Researcher: The target is a PaaI family thioesterase from Sphingomonadales: MAITLSPYARTMGFETSRDAEGHLLMTMPYSIAMRGRPGFVHGGALAGLLETVAYATLSEALGSDDKAVVKPINVTVSFMRGATEQLTYARATIERLGRRVANVEAIAWQDDPEKPVAVAQMNVMLSR

The starting antibody Fv, numbered sequentially along each chain, is: VH: EVQLVESGGGLVQPGGSLRLSCAASGFTDYTRRTNWVRQAPGKGLEWVGQIKKIFNDETTHYAESVKGRFTISRDDSKNSLYLQMNSLKTEDTAVYYCARGFLIFSSMRYWGQGTTVTVSS VL: DIVMTQTPLSLSVTPGQPASISCKSSQSLVRINGRTYLNWVLQKPGQSPQRLIYEVSNRSSGVPDRFSGSGSGTDFTLKISRVEAEDVGVYYCMQTLNGVTFGQGTKLEIK

Here is the predicted structure of the unmutated complex.
Amino acid sequence: MAITLSPYARTMGFETSRDAEGHLLMTMPYSIAMRGRPGFVHGGALAGLLETVAYATLSEALGSDDKAVVKPINVTVSFMRGATEQLTYARATIERLGRRVANVEAIAWQDDPEKPVAVAQMNVMLSR
Amino acid sequence: EVQLVESGGGLVQPGGSLRLSCAASGFTDYTRRTNWVRQAPGKGLEWVGQIKKIFNDETTHYAESVKGRFTISRDDSKNSLYLQMNSLKTEDTAVYYCARGFLIFSSMRYWGQGTTVTVSS
Amino acid sequence: DIVMTQTPLSLSVTPGQPASISCKSSQSLVRINGRTYLNWVLQKPGQSPQRLIYEVSNRSSGVPDRFSGSGSGTDFTLKISRVEAEDVGVYYCMQTLNGVTFGQGTKLEIK
């Protein structure tokens, strides 16, 4: 199923691809617009990437027949280490999928997915 | 650098109690999913239990062999996890490990060195 | 409870030869978005366990490419293309879908 990116995701240059197992992988290129302190990506850009990959992963799991609108209830982001001026990768998994609420977890990394730059846990509303 | 260090093991008589500690460093997302795993002498790995935080909800789950006798708790101010073991039996003799990751798809990535508990008369 | 069954429980392998370990789960390890939470763990003599493989086939950092994982649903395999002396230890499959459950372990020795 093709993933439709939000205007925000397109503006930030987020791209979708598939990992070796066929699961959604999202990339965020570096640009000066997302610069935080010198040499590093702004935490807001990382949070946006984590939220976007979470929504995309959830949309894919729901399928094209489901008309749910995905809206955040809350997001907790933990910044593990500084993200440098390079590509950032992200993936997500669904912890729980109910009729009206889903829990989604996301991770962002640059060099090694086992050494993430940021992680997030999200509680989202499925509005129909 | 991620590091997990268990402590608090020792010799205890059957029916006694002991509290193990797991100190974590290098995690900013402390104790979201941490497991206790044990290994009796000459035996394989056996899961003991886990503590999991989803948003503000904190839940614990235990293997049937320890349910009602063992309790997992945490102290965020010390980046530490505890395993309170009560009503100890000789079959609880083992090396106890804590193990964790950041989220479910990195679960059990990091393991401590283990701490030894011996339950005998 | 999800039961994990490993075969064989013991392997003796000539250096340079391949090895294969099978793991079977009592129920599917596939989660909502299609990811499969089957892992492989190695415990070398005198050491703490270390994760080798996560999500069926992904090698943890530092794990040599002679290790590979495969399988789906309930049937999984760990392969070592060419066994080396440093590969000695006990190999466990491990599910992390619902709690954690280990297989019985497969002891690998060099003959």

Modeller: All structures and outcomes here are computed predictions, with no binding measurements behind them.

Researcher: Do VL Arg35→Ser and Glu55→Tyr leave predicted affinity intact?

Modeller: No, predicted affinity drops sharply. Originally, VL Arg35 lies against target His23 and hydrogen-bonds to the target's Ala92 backbone, while VL Glu55 forms a salt bridge with target Arg91. The variant cannot be placed reliably, so blaming lost contacts is only an inference.

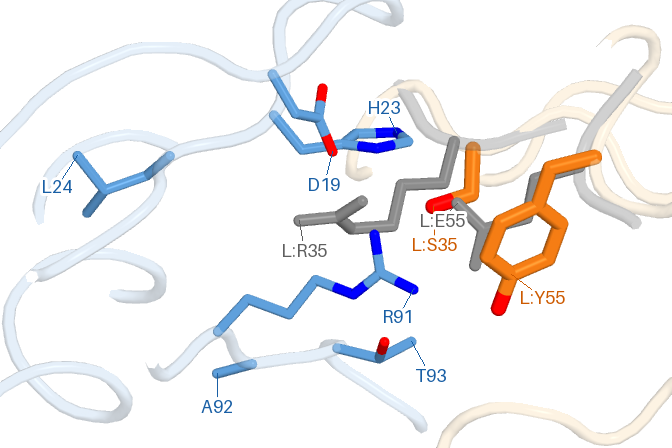
VL Arg35→Ser and Glu55→Tyr near target His23 and Arg91, with old side chains gray, new ones orange and target residues blue. The close-ups each come from a single predicted structure, whose polar contacts are dashed; only those that persist from model to model count as bonds in the text.

Researcher: Relative to the running best, still the starting design, is VH Thr28→Asn predicted to bind tighter or looser?

Modeller: Neither; modelled affinity is about equal. Asparagine keeps the contact with target Met80 and adds a hydrogen bond to the target's Phe79 backbone, without evident benefit.

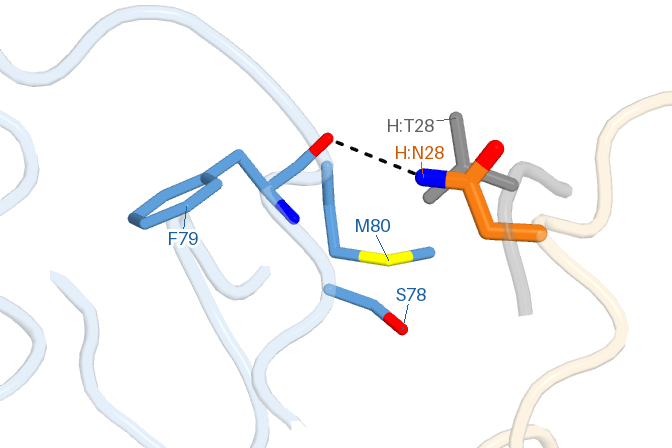
VH Thr28→Asn beside target Phe79 and Met80.

Researcher: Does VH Thr28→Ile give the target a stronger predicted partner?

Modeller: No, an equivalent one is predicted. Isoleucine only grazes target Met80, suggesting this contact matters little. Threonine stays.

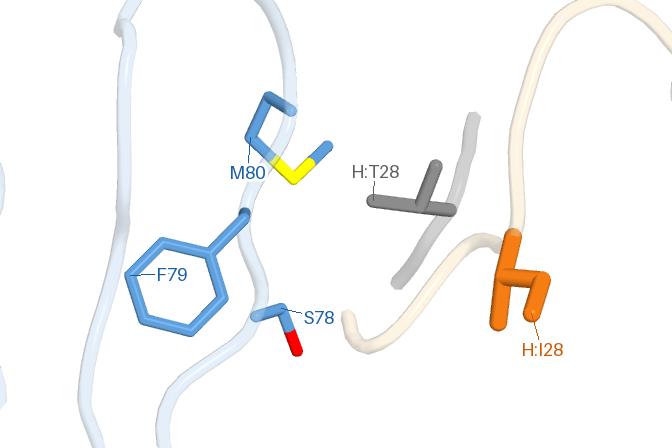
VH Thr28→Ile beside target Phe79 and Met80.

Researcher: Do VH Arg33→Tyr and VL Arg35→Tyr bring about stronger predicted binding?

Modeller: No; predicted binding matches the running best, so neither is kept. VH position 33 loses its salt bridges with target Glu95 and Glu105. VL Tyr35 packs against and hydrogen-bonds to target Arg91, where arginine puts two positive charges together. A loss and a gain may cancel.

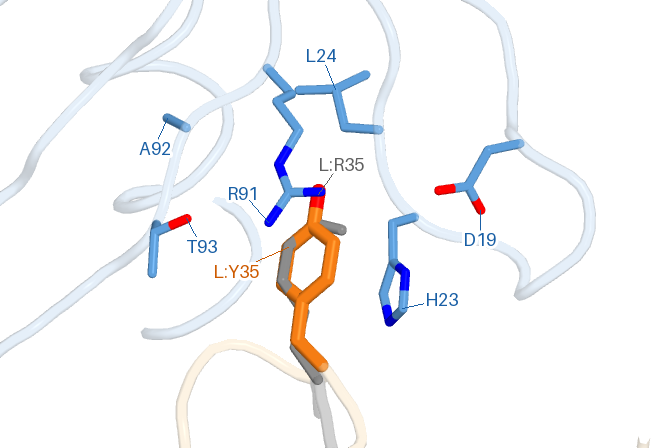
VL Arg35→Tyr near target His23 and Arg91.

Researcher: Claim: the variant with VH Phe102→Leu and VL Arg35→Tyr is predicted to bind about as well as the running best. True or false?

Modeller: False; it is predicted to bind better, and both substitutions carry forward. VH position 102 trades target Met80 and Pro116 for Glu114. VL Tyr35 again replaces a like charge beside target Arg91 with a hydrogen bond, now with VH Arg33 retained. That plausibly helps, though neither substitution is isolated.

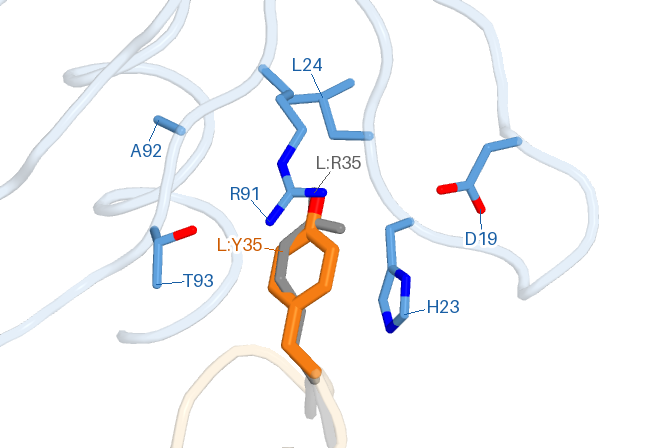
VL Arg35→Tyr near target His23, Arg91 and Thr93.

Researcher: What do VH Thr34→Ser, VH Ile54→Leu and VL Asn33→Asp do to predicted binding?

Modeller: They strengthen it in the model, and all three are kept. VH Leu54 fits more closely than isoleucine against target Asn103 and Gln121. VL Asp33 moves a hydrogen bond from the target's Ala92 backbone to that of Ile94. VH position 34 has no lasting contact either way. A better fit along these strands may explain the gain.

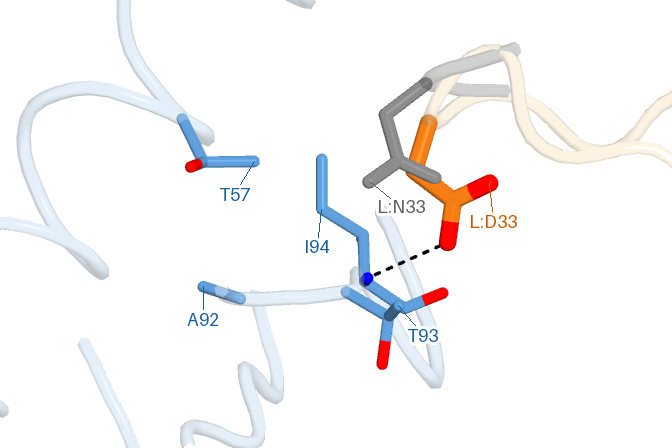
VL Asn33→Asp near target Ala92, Thr93 and Ile94.

Researcher: Do VH Tyr30→Lys, VH Phe55→His and VL Gly34→His leave predicted affinity intact?

Modeller: Yes, predicted affinity is intact, and the running best stands. VH Lys30 loses target Met80, while VH His55 keeps much of phenylalanine's packing and adds hydrogen bonds to target Asn74 and Thr76, perhaps compensating. VL position 34 bonds to target His23 through its backbone with either residue.

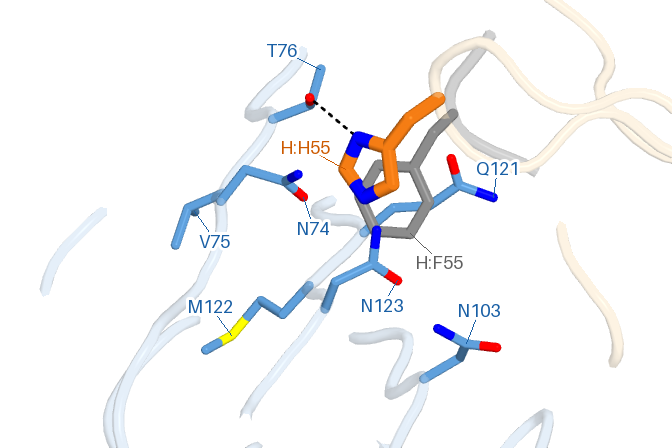
VH Phe55→His near target Asn74, Thr76 and Gln121.

Researcher: Is the variant with VH Phe55→Trp and VL Asp33→Val a tighter or looser binder in the model?

Modeller: Far looser, as modelled, so it is dropped. The bulkier VH Trp55 loses target Gln121 and Met122. VL Val33, whose side chain cannot hydrogen-bond, leaves target Thr93 and Ile94 for Glu60 and Ala61. Either loss could be responsible.

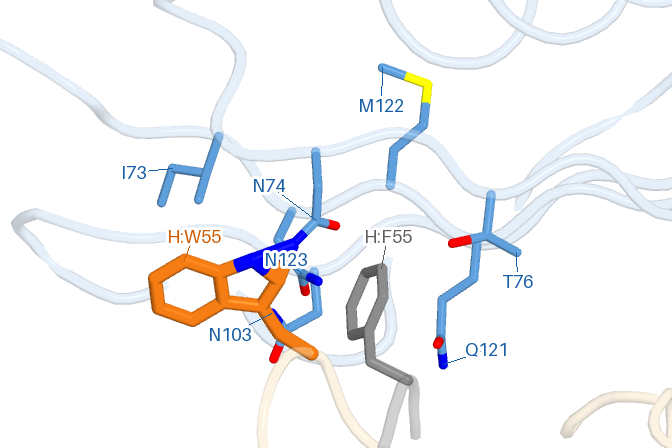
VH Phe55→Trp near target Asn74, Gln121 and Asn123.

Researcher: Can you check whether VL Tyr35→Phe and Ser61→Arg give the target a stronger predicted partner?

Modeller: A weaker one is predicted, so neither is kept. VL Phe35 lacks the hydroxyl that bonds to target Arg91. VL Arg61 gains a salt bridge with target Asp112 but sits near the target's positive Lys115. The missing hydroxyl, repulsion or both may hurt.

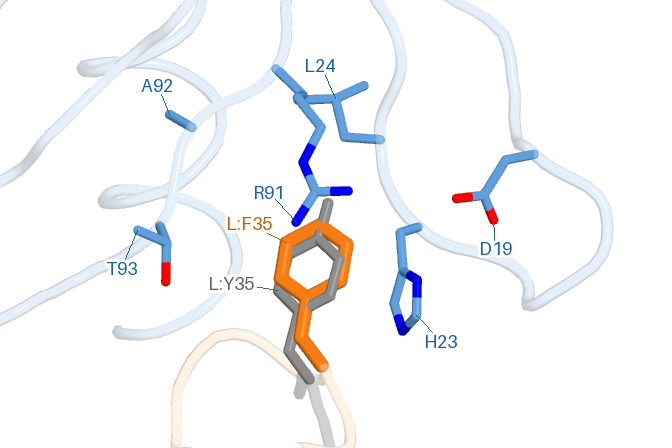
VL Tyr35→Phe near target His23 and Arg91.

Researcher: Do VL Ile32→Val and Ser61→Glu bring about stronger predicted binding?

Modeller: Yes, stronger binding is predicted, and both carry forward. The smaller VL Val32 still touches target Ile94 and Leu97, while VL Glu61 gives up hydrogen bonds to target Asp112 and Glu114. Elsewhere, VL Arg31 gains a salt bridge with target Glu95, but the contacts do not clearly explain the improvement.

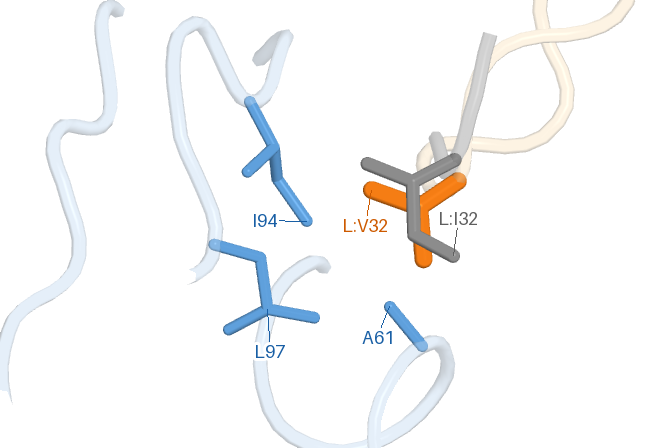
VL Ile32→Val near target Ile94 and Leu97.

Researcher: Claim: VH Arg109→Gly, VL Tyr35→Leu and VL Tyr54→Phe leave predicted binding about equal. True or false?

Modeller: False; predicted binding is far worse, and none is kept. VH Gly109 forfeits the salt bridge with target Glu114, and VL Leu35 retains target His23 but loses Arg91 and Thr93. These seem likelier causes than VL position 54, which only brushes target Glu114 either way.

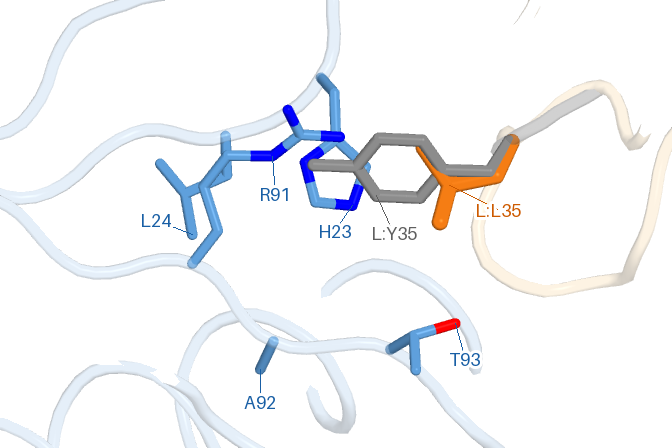
VL Tyr35→Leu near target His23, Arg91 and Thr93.

Researcher: What does VL Tyr37→Phe do to predicted binding?

Modeller: It weakens predicted binding, so tyrosine stays. Without its hydroxyl, the ring rests more closely on target Thr93, yet VH Arg32 loses a salt bridge with target Glu105 and other VH contacts shift. The cost may be indirect.

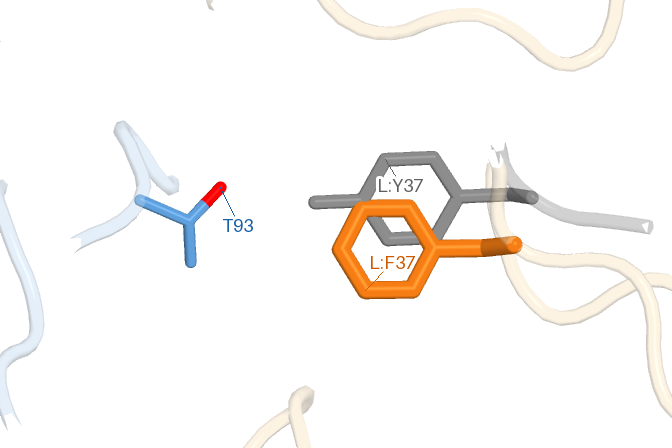
VL Tyr37→Phe beside target Thr93.

Researcher: Does VH Asp57→Glu leave predicted affinity intact?

Modeller: No, predicted affinity actually increases, making this the running best. Neither residue contacts the target consistently. Nearby VH Phe55 gains packing against target Glu95, Asn103 and Val104, so the longer side chain may act by repositioning its loop.

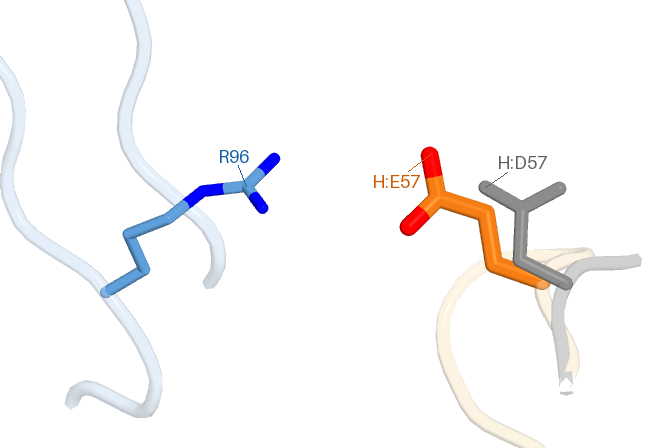
VH Asp57→Glu with target Arg96.

Researcher: Is the variant with VH Phe105→Gln, VL Asp33→Trp and VL Ser57→Tyr predicted to bind tighter or looser?

Modeller: Much looser, by prediction, so it is dropped. VH Gln105 loses the ring's packing against target Arg91, Ile107 and Pro113. VL Trp33 spreads along target Ile94 to Leu97 but loses the hydrogen bond to Ile94, and VL Tyr57 loses serine's bond to target Glu21. Any of these could contribute.

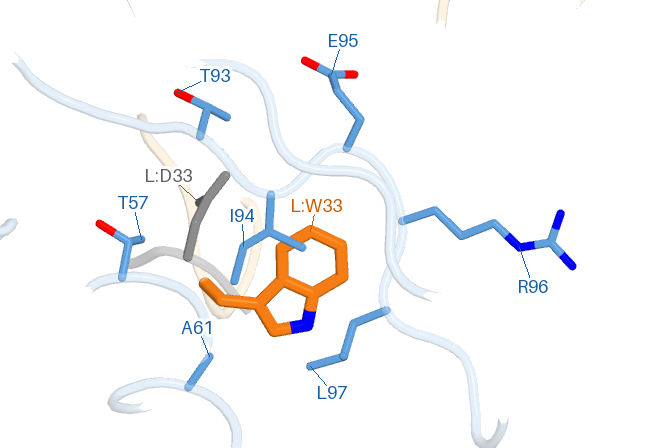
VL Asp33→Trp near target Ile94, Glu95, Arg96 and Leu97.

Researcher: Which design is best overall?

Modeller: The one combining VH Ser34, Leu54, Glu57 and Leu102 with VL Val32, Asp33, Tyr35 and Glu61, predicted to bind far better than the start: VH: EVQLVESGGGLVQPGGSLRLSCAASGFTDYTRRSNWVRQAPGKGLEWVGQIKKLFNEETTHYAESVKGRFTISRDDSKNSLYLQMNSLKTEDTAVYYCARGLLIFSSMRYWGQGTTVTVSS VL: DIVMTQTPLSLSVTPGQPASISCKSSQSLVRVDGYTYLNWVLQKPGQSPQRLIYEVSNRSEGVPDRFSGSGSGTDFTLKISRVEAEDVGVYYCMQTLNGVTFGQGTKLEIK

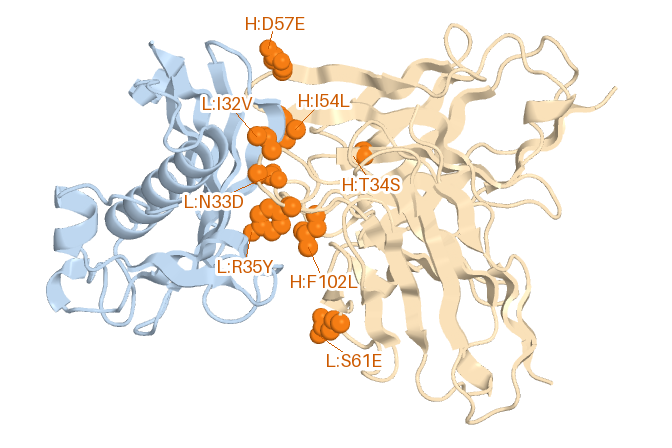
The final complex, with the target pale blue, the binder pale orange and side chains that differ from the start as orange spheres.

Researcher: What does this target want from a binder?

Modeller: The predictions favor complementary charges: VH Arg33, VH Lys52 and VL Arg31 at the target's Glu95 and Glu105 patch, VH Arg109 and VL Arg51 at target Glu114, and VL Glu55 at target Arg91.

Against the target's strands, they favor phenylalanine at VH 55 and 105, aliphatic side chains at VH 103, VH 104 and VL 32, a small polar residue at VL 33, and tyrosine's ring and hydroxyl at VL 35. VH Glu57 and VL Tyr37 are preferred despite little direct contact, while VH 28 is tolerant.

They disfavor variants that strip the target's Arg91 or Glu114 of partners without compensation, put hydrophobic residues at VL 33, or enlarge VH 55 to tryptophan. Those warnings come from combined substitutions, so each position's share remains uncertain.